Target, the PTS transporter subunit EIIB of Glaesserella parasuis (possibly a single domain of it): MAPKIITALGGAENIEYLDFCLTRLRVQLKSKDKIDRKGLKAFGAAEVVQIVENNVHVIFGTKSESYANAINAILKKYLECLN

Starting nanobody (VHH): QVQLVESGGGLAKPGGSLRLSCVATGTDYKIQIMGWYRQAPGKDRELVAEITSRGSTNYADSVKGRFTISRDDAKNAVYLQMSDLKSEDTAVYYCNIMTYKSSGNYFRKLYYWGQGTRVTVSS

Modelled complex:
Amino acid sequence: MAPKIITALGGAENIEYLDFCLTRLRVQLKSKDKIDRKGLKAFGAAEVVQIVENNVHVIFGTKSESYANAINAILKKYLECLN
Amino acid sequence: QVQLVESGGGLAKPGGSLRLSCVATGTDYKIQIMGWYRQAPGKDRELVAEITSRGSTNYADSVKGRFTISRDDAKNAVYLQMSDLKSEDTAVYYCNIMTYKSSGNYFRKLYYWGQGTRVTVSS
């Protein structure tokens, strides 16, 4: 699931910051225009909430922490293997 | 805390050469991308060259074949060898690095910039 969520956020290149709080992912992006909102909802997001500028909250409920952990692991690997 | 110290700028004649150096200190994190940007008077800052930790390079079209970027990870240093200099290369050159912090469910890209070194190419 984590790779699909990253793609729907515009890819690893587009993600500048990610963590979680209770029931949501908190994400800062280079460009919010690359978000696939329909894809995120299809992957289980109850809502995609735009905050100021390029900050987005994705409401995954109780899976938010596990998704944040899995996404962070992929982003770390992406940066360590950047060609 | 994190400091980028640039050197090697100055005055050159057309067709001449300069070598820019930048050393990063104060970071425990591996540096993923190191690079050079430049800003000429009245223009926006633009990418000149960048190099990844695996050695892949990217150059602006205007400098391809004339400039070479390299890095020394033992020193956390990045270099720009500038050859066949033109008046259009006159700018302030800025060193830039990208690293990241990661812990469990937290991820953040971090960008650091030098103060710039001036390059002037004139007859």

The site combines the target's E16–F20 strand with a helical stretch around N69, N72 and L79 and the tail ending in L82 and N83. The nanobody's CDR3 pairs with the strand and lies against the helix, while CDR1 and CDR2 meet the target from L79 onward. Numbering is sequential along each chain. All structures and binding effects described here are computed, and none has been measured.

## Design 1: N105G

Set against the starting design, our current lead, N105G is a predicted tie. The binder's N105 rests against target F20, A68 and N69. Glycine gives up that packing but keeps the backbone hydrogen bond to N69, suggesting that the side chain adds little. The lead stays.

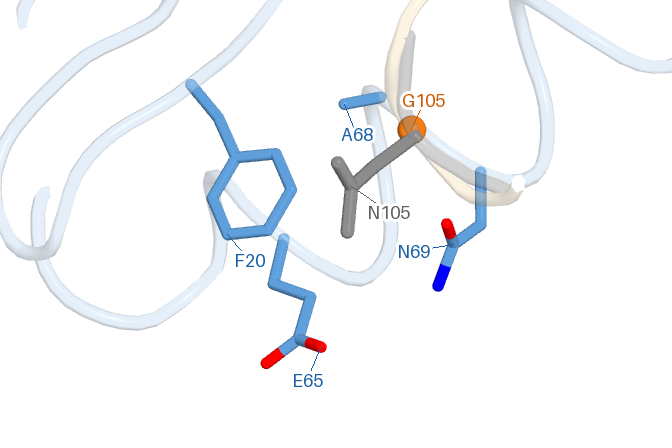
N105G beside target F20, A68 and N69, with the old side chain gray, the new one orange and target residues blue. Here and below, any dashes link polar atoms that lie close in one sampled model; the text follows the consensus of the predictions, so the two can differ.

## Design 2: N105R

With N105R, the modelled grip neither tightens nor loosens. Arginine lies against target F20 and hydrogen-bonds to its backbone. Binder Y106, F107 and K109 gain packing, but CDR3 loses hydrogen bonds to target N69 and N72. These changes may cancel, and the lead is unchanged.

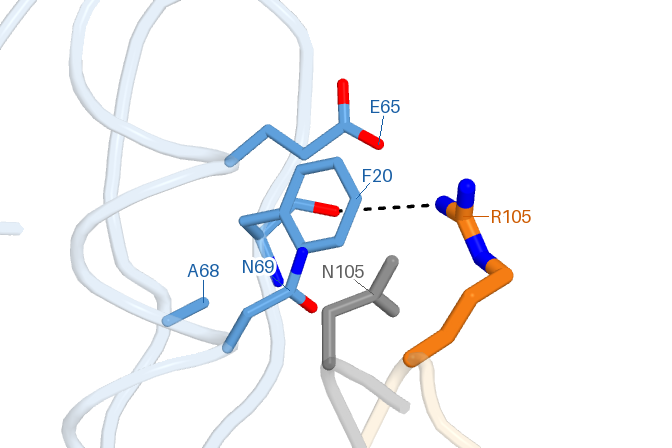
N105R near target F20, E65, A68 and N69.

## Design 3: Y111L

With Y111L in place, the binder is predicted to bind far worse. Tyrosine leans on target E16 and hydrogen-bonds to it, whereas leucine, shorter and lacking a hydroxyl, finds no lasting contact. The salt bridge from binder K109 to E16 also goes, so Y111 probably helps organize this polar cluster. We keep tyrosine.

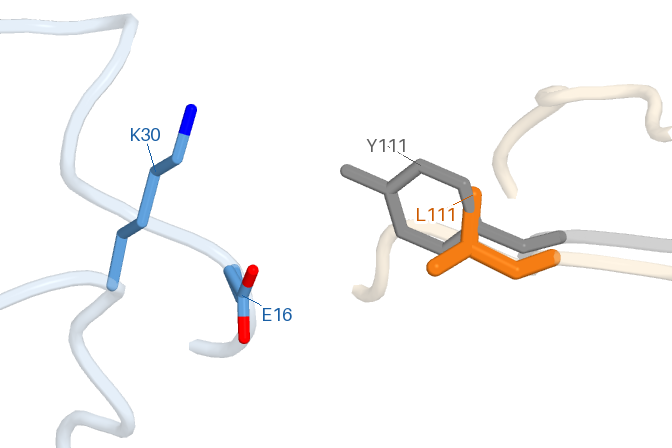
Y111L with target E16 and K30.

## Design 4: S53I

S53I appears to improve predicted binding. Serine only grazes target E80, and isoleucine brushes L79, E80 and L82. Next door, binder R54 gains a backbone hydrogen bond with target L82 and packs against N83. The branched, nonpolar side chain may help seat CDR2 on the tail. This becomes the current lead.

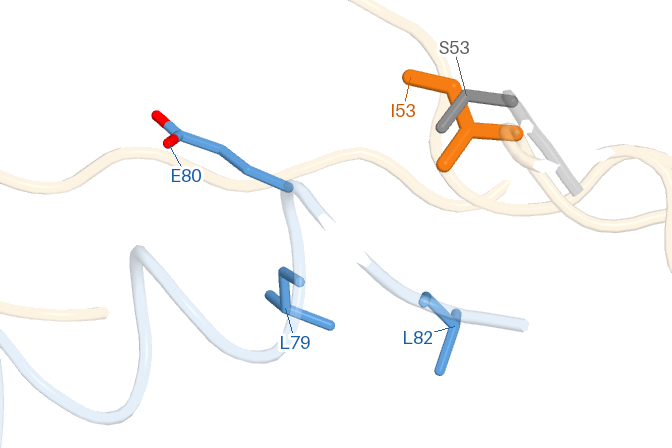
S53I beside target L79, E80 and L82.

## Design 5: I33P, S56G, G104P

The I33P, S56G, G104P variant is expected to bind far less avidly than the current lead. Positions 33 and 56 let go of target L82 and N83, and P104 loses glycine's backbone hydrogen bond to target N72. Proline restricts the backbone and has no amide hydrogen to donate, but no mutation can be blamed individually. None is kept.

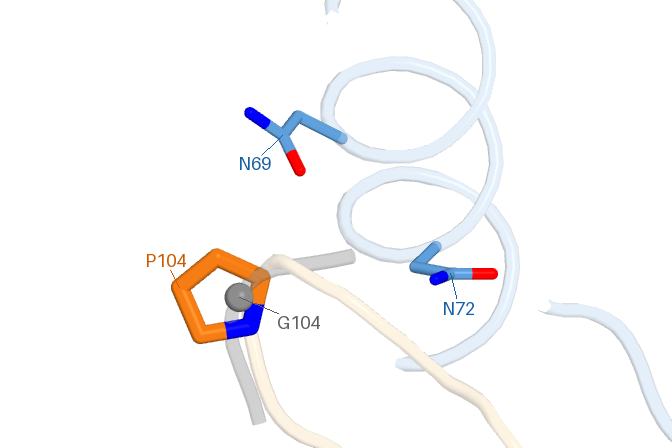
G104P near target N69 and N72.

## Design 6: S103Y, R108Y, K109N

Between S103Y, R108Y, K109N and the current lead, the prediction strongly favors the lead. The variant cannot be placed reliably on the target. In the lead, S103 skims target N72, R108 rests on Y17, and K109 forms a salt bridge with E16 while hydrogen-bonding to the backbone of E13 and I15. Asparagine lacks lysine's reach and charge, one possible cause among these changes.

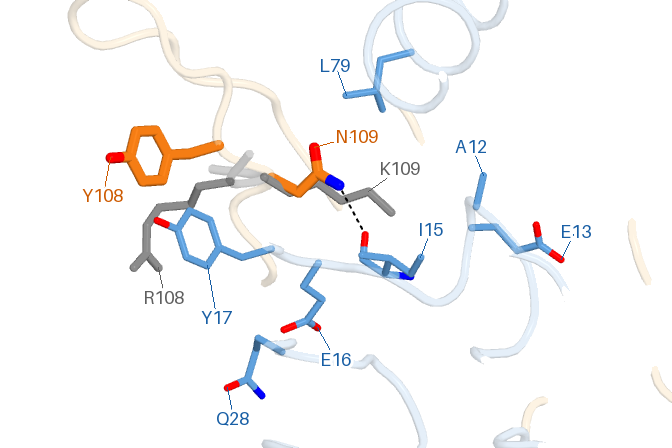
K109N and R108Y with target E13, I15, E16 and Y17.

## Design 7: T52Y, Y106M, F107R

With T52Y, Y106M and F107R, the modelled grip loosens sharply. No dependable binding arrangement emerges. In the lead, T52 holds target L82, Y106 lies on Y17, and F107 covers I15, L75 and L79. A charged arginine seems ill suited to that greasy patch, although its effect is not isolated. The lead stands.

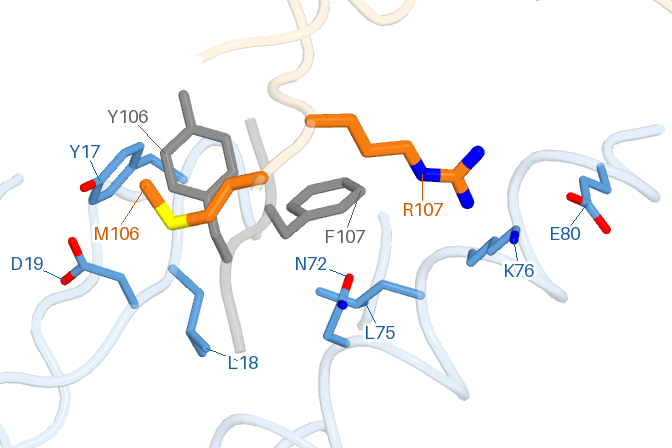
F107R and Y106M laid onto the earlier design's pose, near target Y17, L18, N72 and L75.

## Design 8: I33T, K109R, Y111L

Carrying I33T, K109R and Y111L, the binder is predicted to bind far worse. T33 loses target L82, and L111 again loses E16. R109 keeps its backbone pairing with E16 but moves its salt bridge to target E13. Since Y111L was very costly alone, it could account for much of the drop. All are set aside.

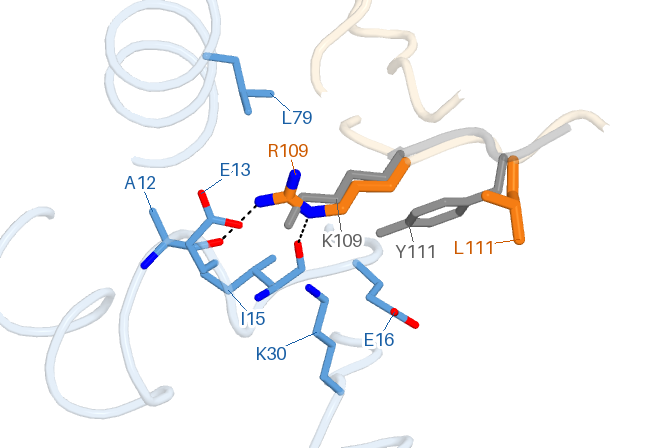
K109R and Y111L around target A12, E13, I15 and E16.

## Design 9: Q32A

Q32A appears to strengthen binding in the model. Alanine touches target L79 just as glutamine does, while binder K30 and I53 gain packing against target E80, and T52 against N83. Trimming a long polar side chain may let the neighboring loops settle closer. Q32A joins S53I in the current lead.

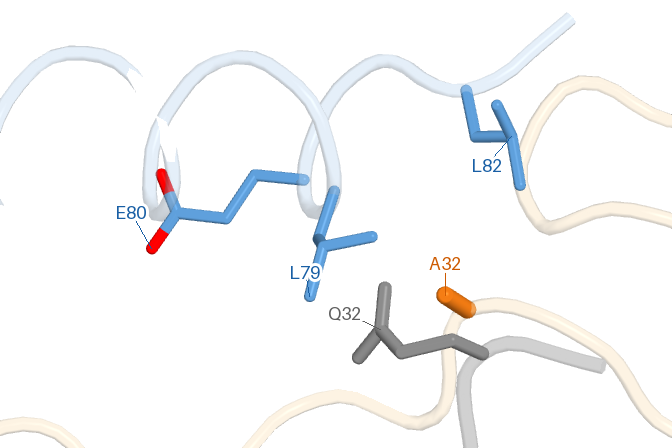
Q32A beside target L79, E80 and L82.

## Design 10: I53M, S56A, Y100R

The I53M, S56A, Y100R variant is expected to bind much less avidly than the current lead. Its position on the target is uncertain. In the lead, I53 lies along target E80 to L82, S56 hydrogen-bonds to N83, and Y100 spans K76 and L79 while hydrogen-bonding to E80. Arginine would bring positive charge near K76, but the causes cannot be separated. Nothing carries forward.

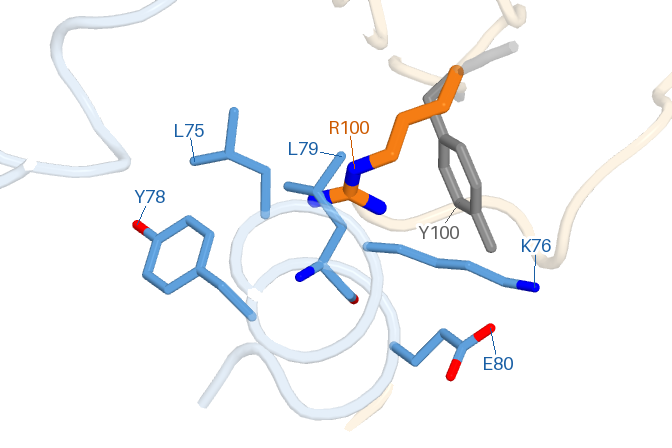
Y100R laid onto the earlier design's pose, near target K76, L79 and E80.

## Design 11: K109R

K109R versus the current lead is a predicted draw. Arginine preserves backbone pairing with target E16 and hydrogen bonds to the backbone of A12 and I15. It loses the E16 salt bridge and L79 contact, and sits near the target's like-charged K30. A long, basic side chain bonding to the backbone may matter more than that particular salt bridge. Lysine stays.

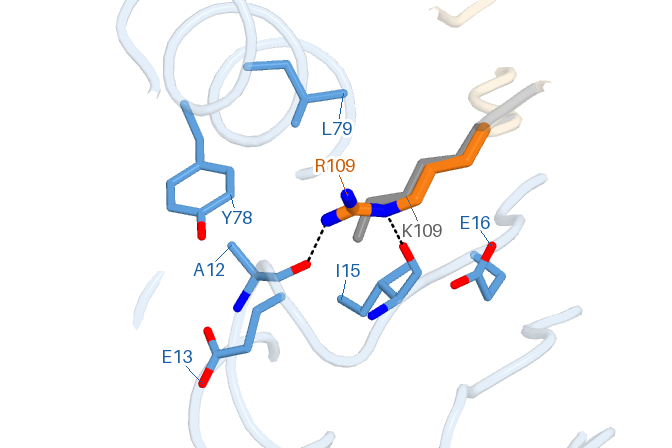
K109R among target A12, E13, I15, E16 and L79.

## Design 12: G104A

The computed grip of the G104A variant is essentially unchanged. Alanine loses the backbone hydrogen bond to target N72 and only skims A68, N69 and N72, while binder N105 loses some packing. These contacts seem dispensable, and we keep the lead.

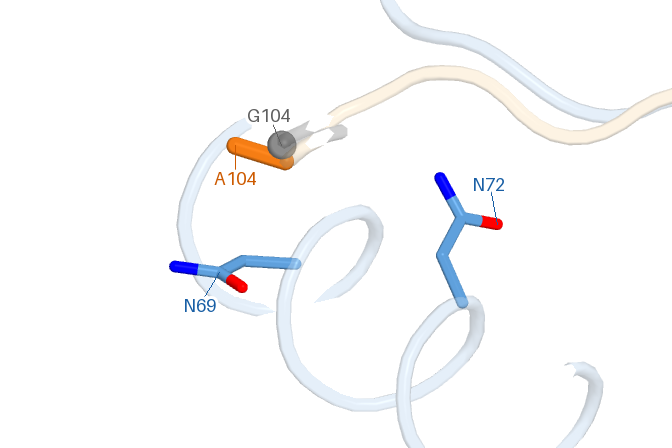
G104A near target N69 and N72.

## Design 13: A32P, I53R, F107L

With A32P, I53R and F107L in place, predicted binding is far worse. P32 shifts from target L79 to L82, and R53 trades packing along E80 to L82 for a backbone bond with L82 and contact with N83. L107 still reaches target L79 but loses L75 and the backbone pairing with L18. The interface seems to slip in several places, with no single culprit established. The lead remains.

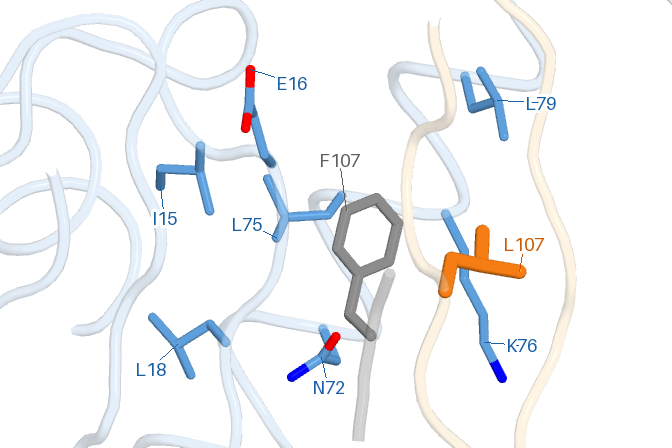
F107L near target L18, L75, K76 and L79.

## Design 14: T52Y, G104Y, N105G

Together, T52Y, G104Y and N105G appear to improve modelled binding. Y104 lays its ring against target F20, E65 and N69 and hydrogen-bonds to E65 and N69. G105 gives up side-chain packing in that area, perhaps making room, and bonds to N69 through its backbone. Y52 keeps contact with target L82 and N83 but loses threonine's hydrogen bond.

Tyrosine suits a surface that mixes aromatic and polar groups, so Y104 is an attractive explanation, though it is never tested alone. All three mutations enter the current lead.

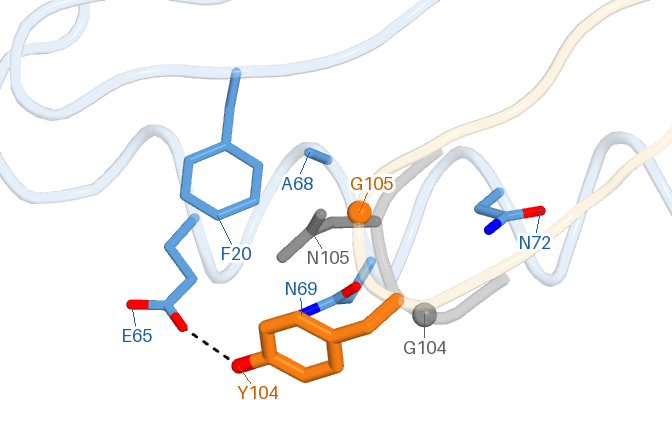
N105G and G104Y with target F20, E65, A68, N69 and N72.

## Design 15: S102Y

The S102Y variant is expected to bind about as well as the current lead. Tyrosine spreads across target N72, A73 and K76, but hydrogen bonds to N72 from binder positions 102, 103 and 106 disappear. The added packing probably just offsets them. Serine stays.

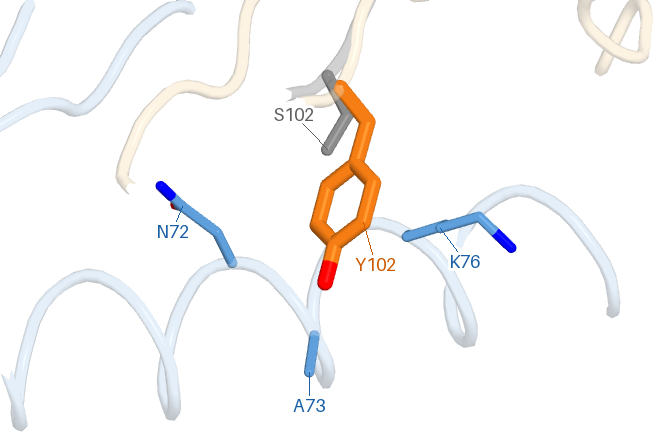
S102Y against target N72, A73 and K76.

## Design 16: I53K

For I53K against the current lead, the predicted advantage goes to the lead. Isoleucine nestles against target E80 and L82, whereas lysine makes only glancing contact and no salt bridge with E80. Binder K30 and K109 also lose packing. Nonpolar fit seems more useful here than opposite charge, so we keep isoleucine.

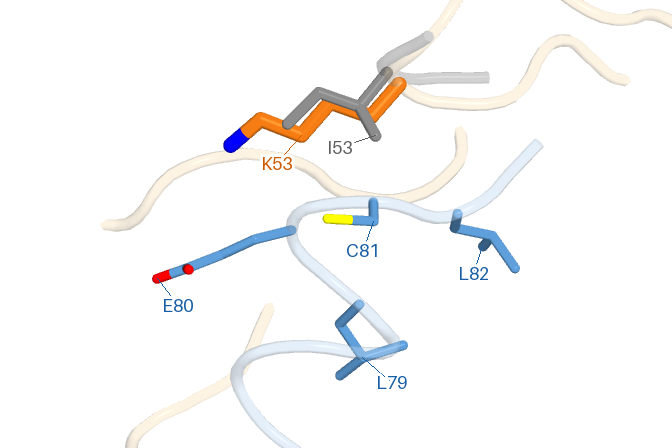
I53K beside target L79, E80, C81 and L82.

## Design 17: F107E

With F107E, the predicted grip loosens drastically. The model finds no trustworthy placement for the variant. Phenylalanine covers target L75, K76 and L79 while its backbone pairs with L18. Glutamate would replace that ring with a charge beside the leucines, a likely reason for the loss. Phenylalanine stays.

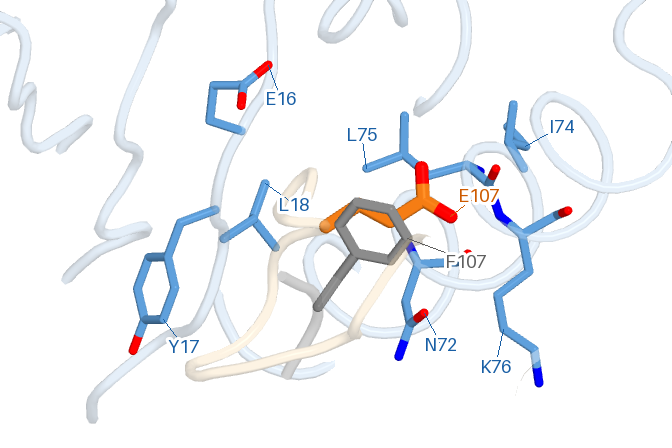
F107E laid onto the earlier design's pose, near target L18, L75 and K76.

## What this target wants

The best design overall is design 14, carrying Q32A, T52Y, S53I, G104Y and N105G. It has a confidently modelled interface and is predicted to bind far better than the start.

Its sequence: QVQLVESGGGLAKPGGSLRLSCVATGTDYKIAIMGWYRQAPGKDRELVAEIYIRGSTNYADSVKGRFTISRDDAKNAVYLQMSDLKSEDTAVYYCNIMTYKSSYGYFRKLYYWGQGTRVTVSS

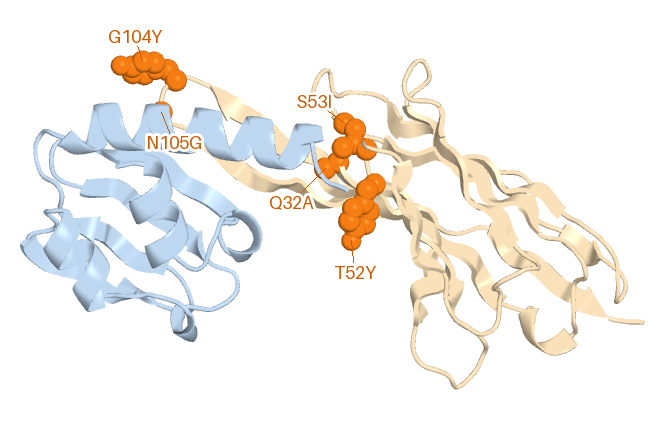
The whole final complex, with the target pale blue, the binder pale orange and side chains that differ from the start as orange spheres.

The predictions favor a CDR3 that pairs with the target's strand and keeps two anchors: aromatic F107 over target L75 and L79, and Y111 hydrogen-bonded to target E16. Between them, position 109 accepts either lysine or arginine. Binder Y100 and I33 are sensible to retain, though they change only in combinations.

Toward the target's tail, the predictions favor small alanine at binder position 32 and branched, nonpolar isoleucine at 53. Tyrosine at 104, facing target F20, E65 and N69, is favored in company with G105 and Y52. Positions 102 and 105 tolerate very different side chains.

The clearest things to avoid are glutamate at 107, leucine at 111 and lysine at 53. Prolines in the contact loops appear only in combinations predicted to bind far worse, so they deserve caution too.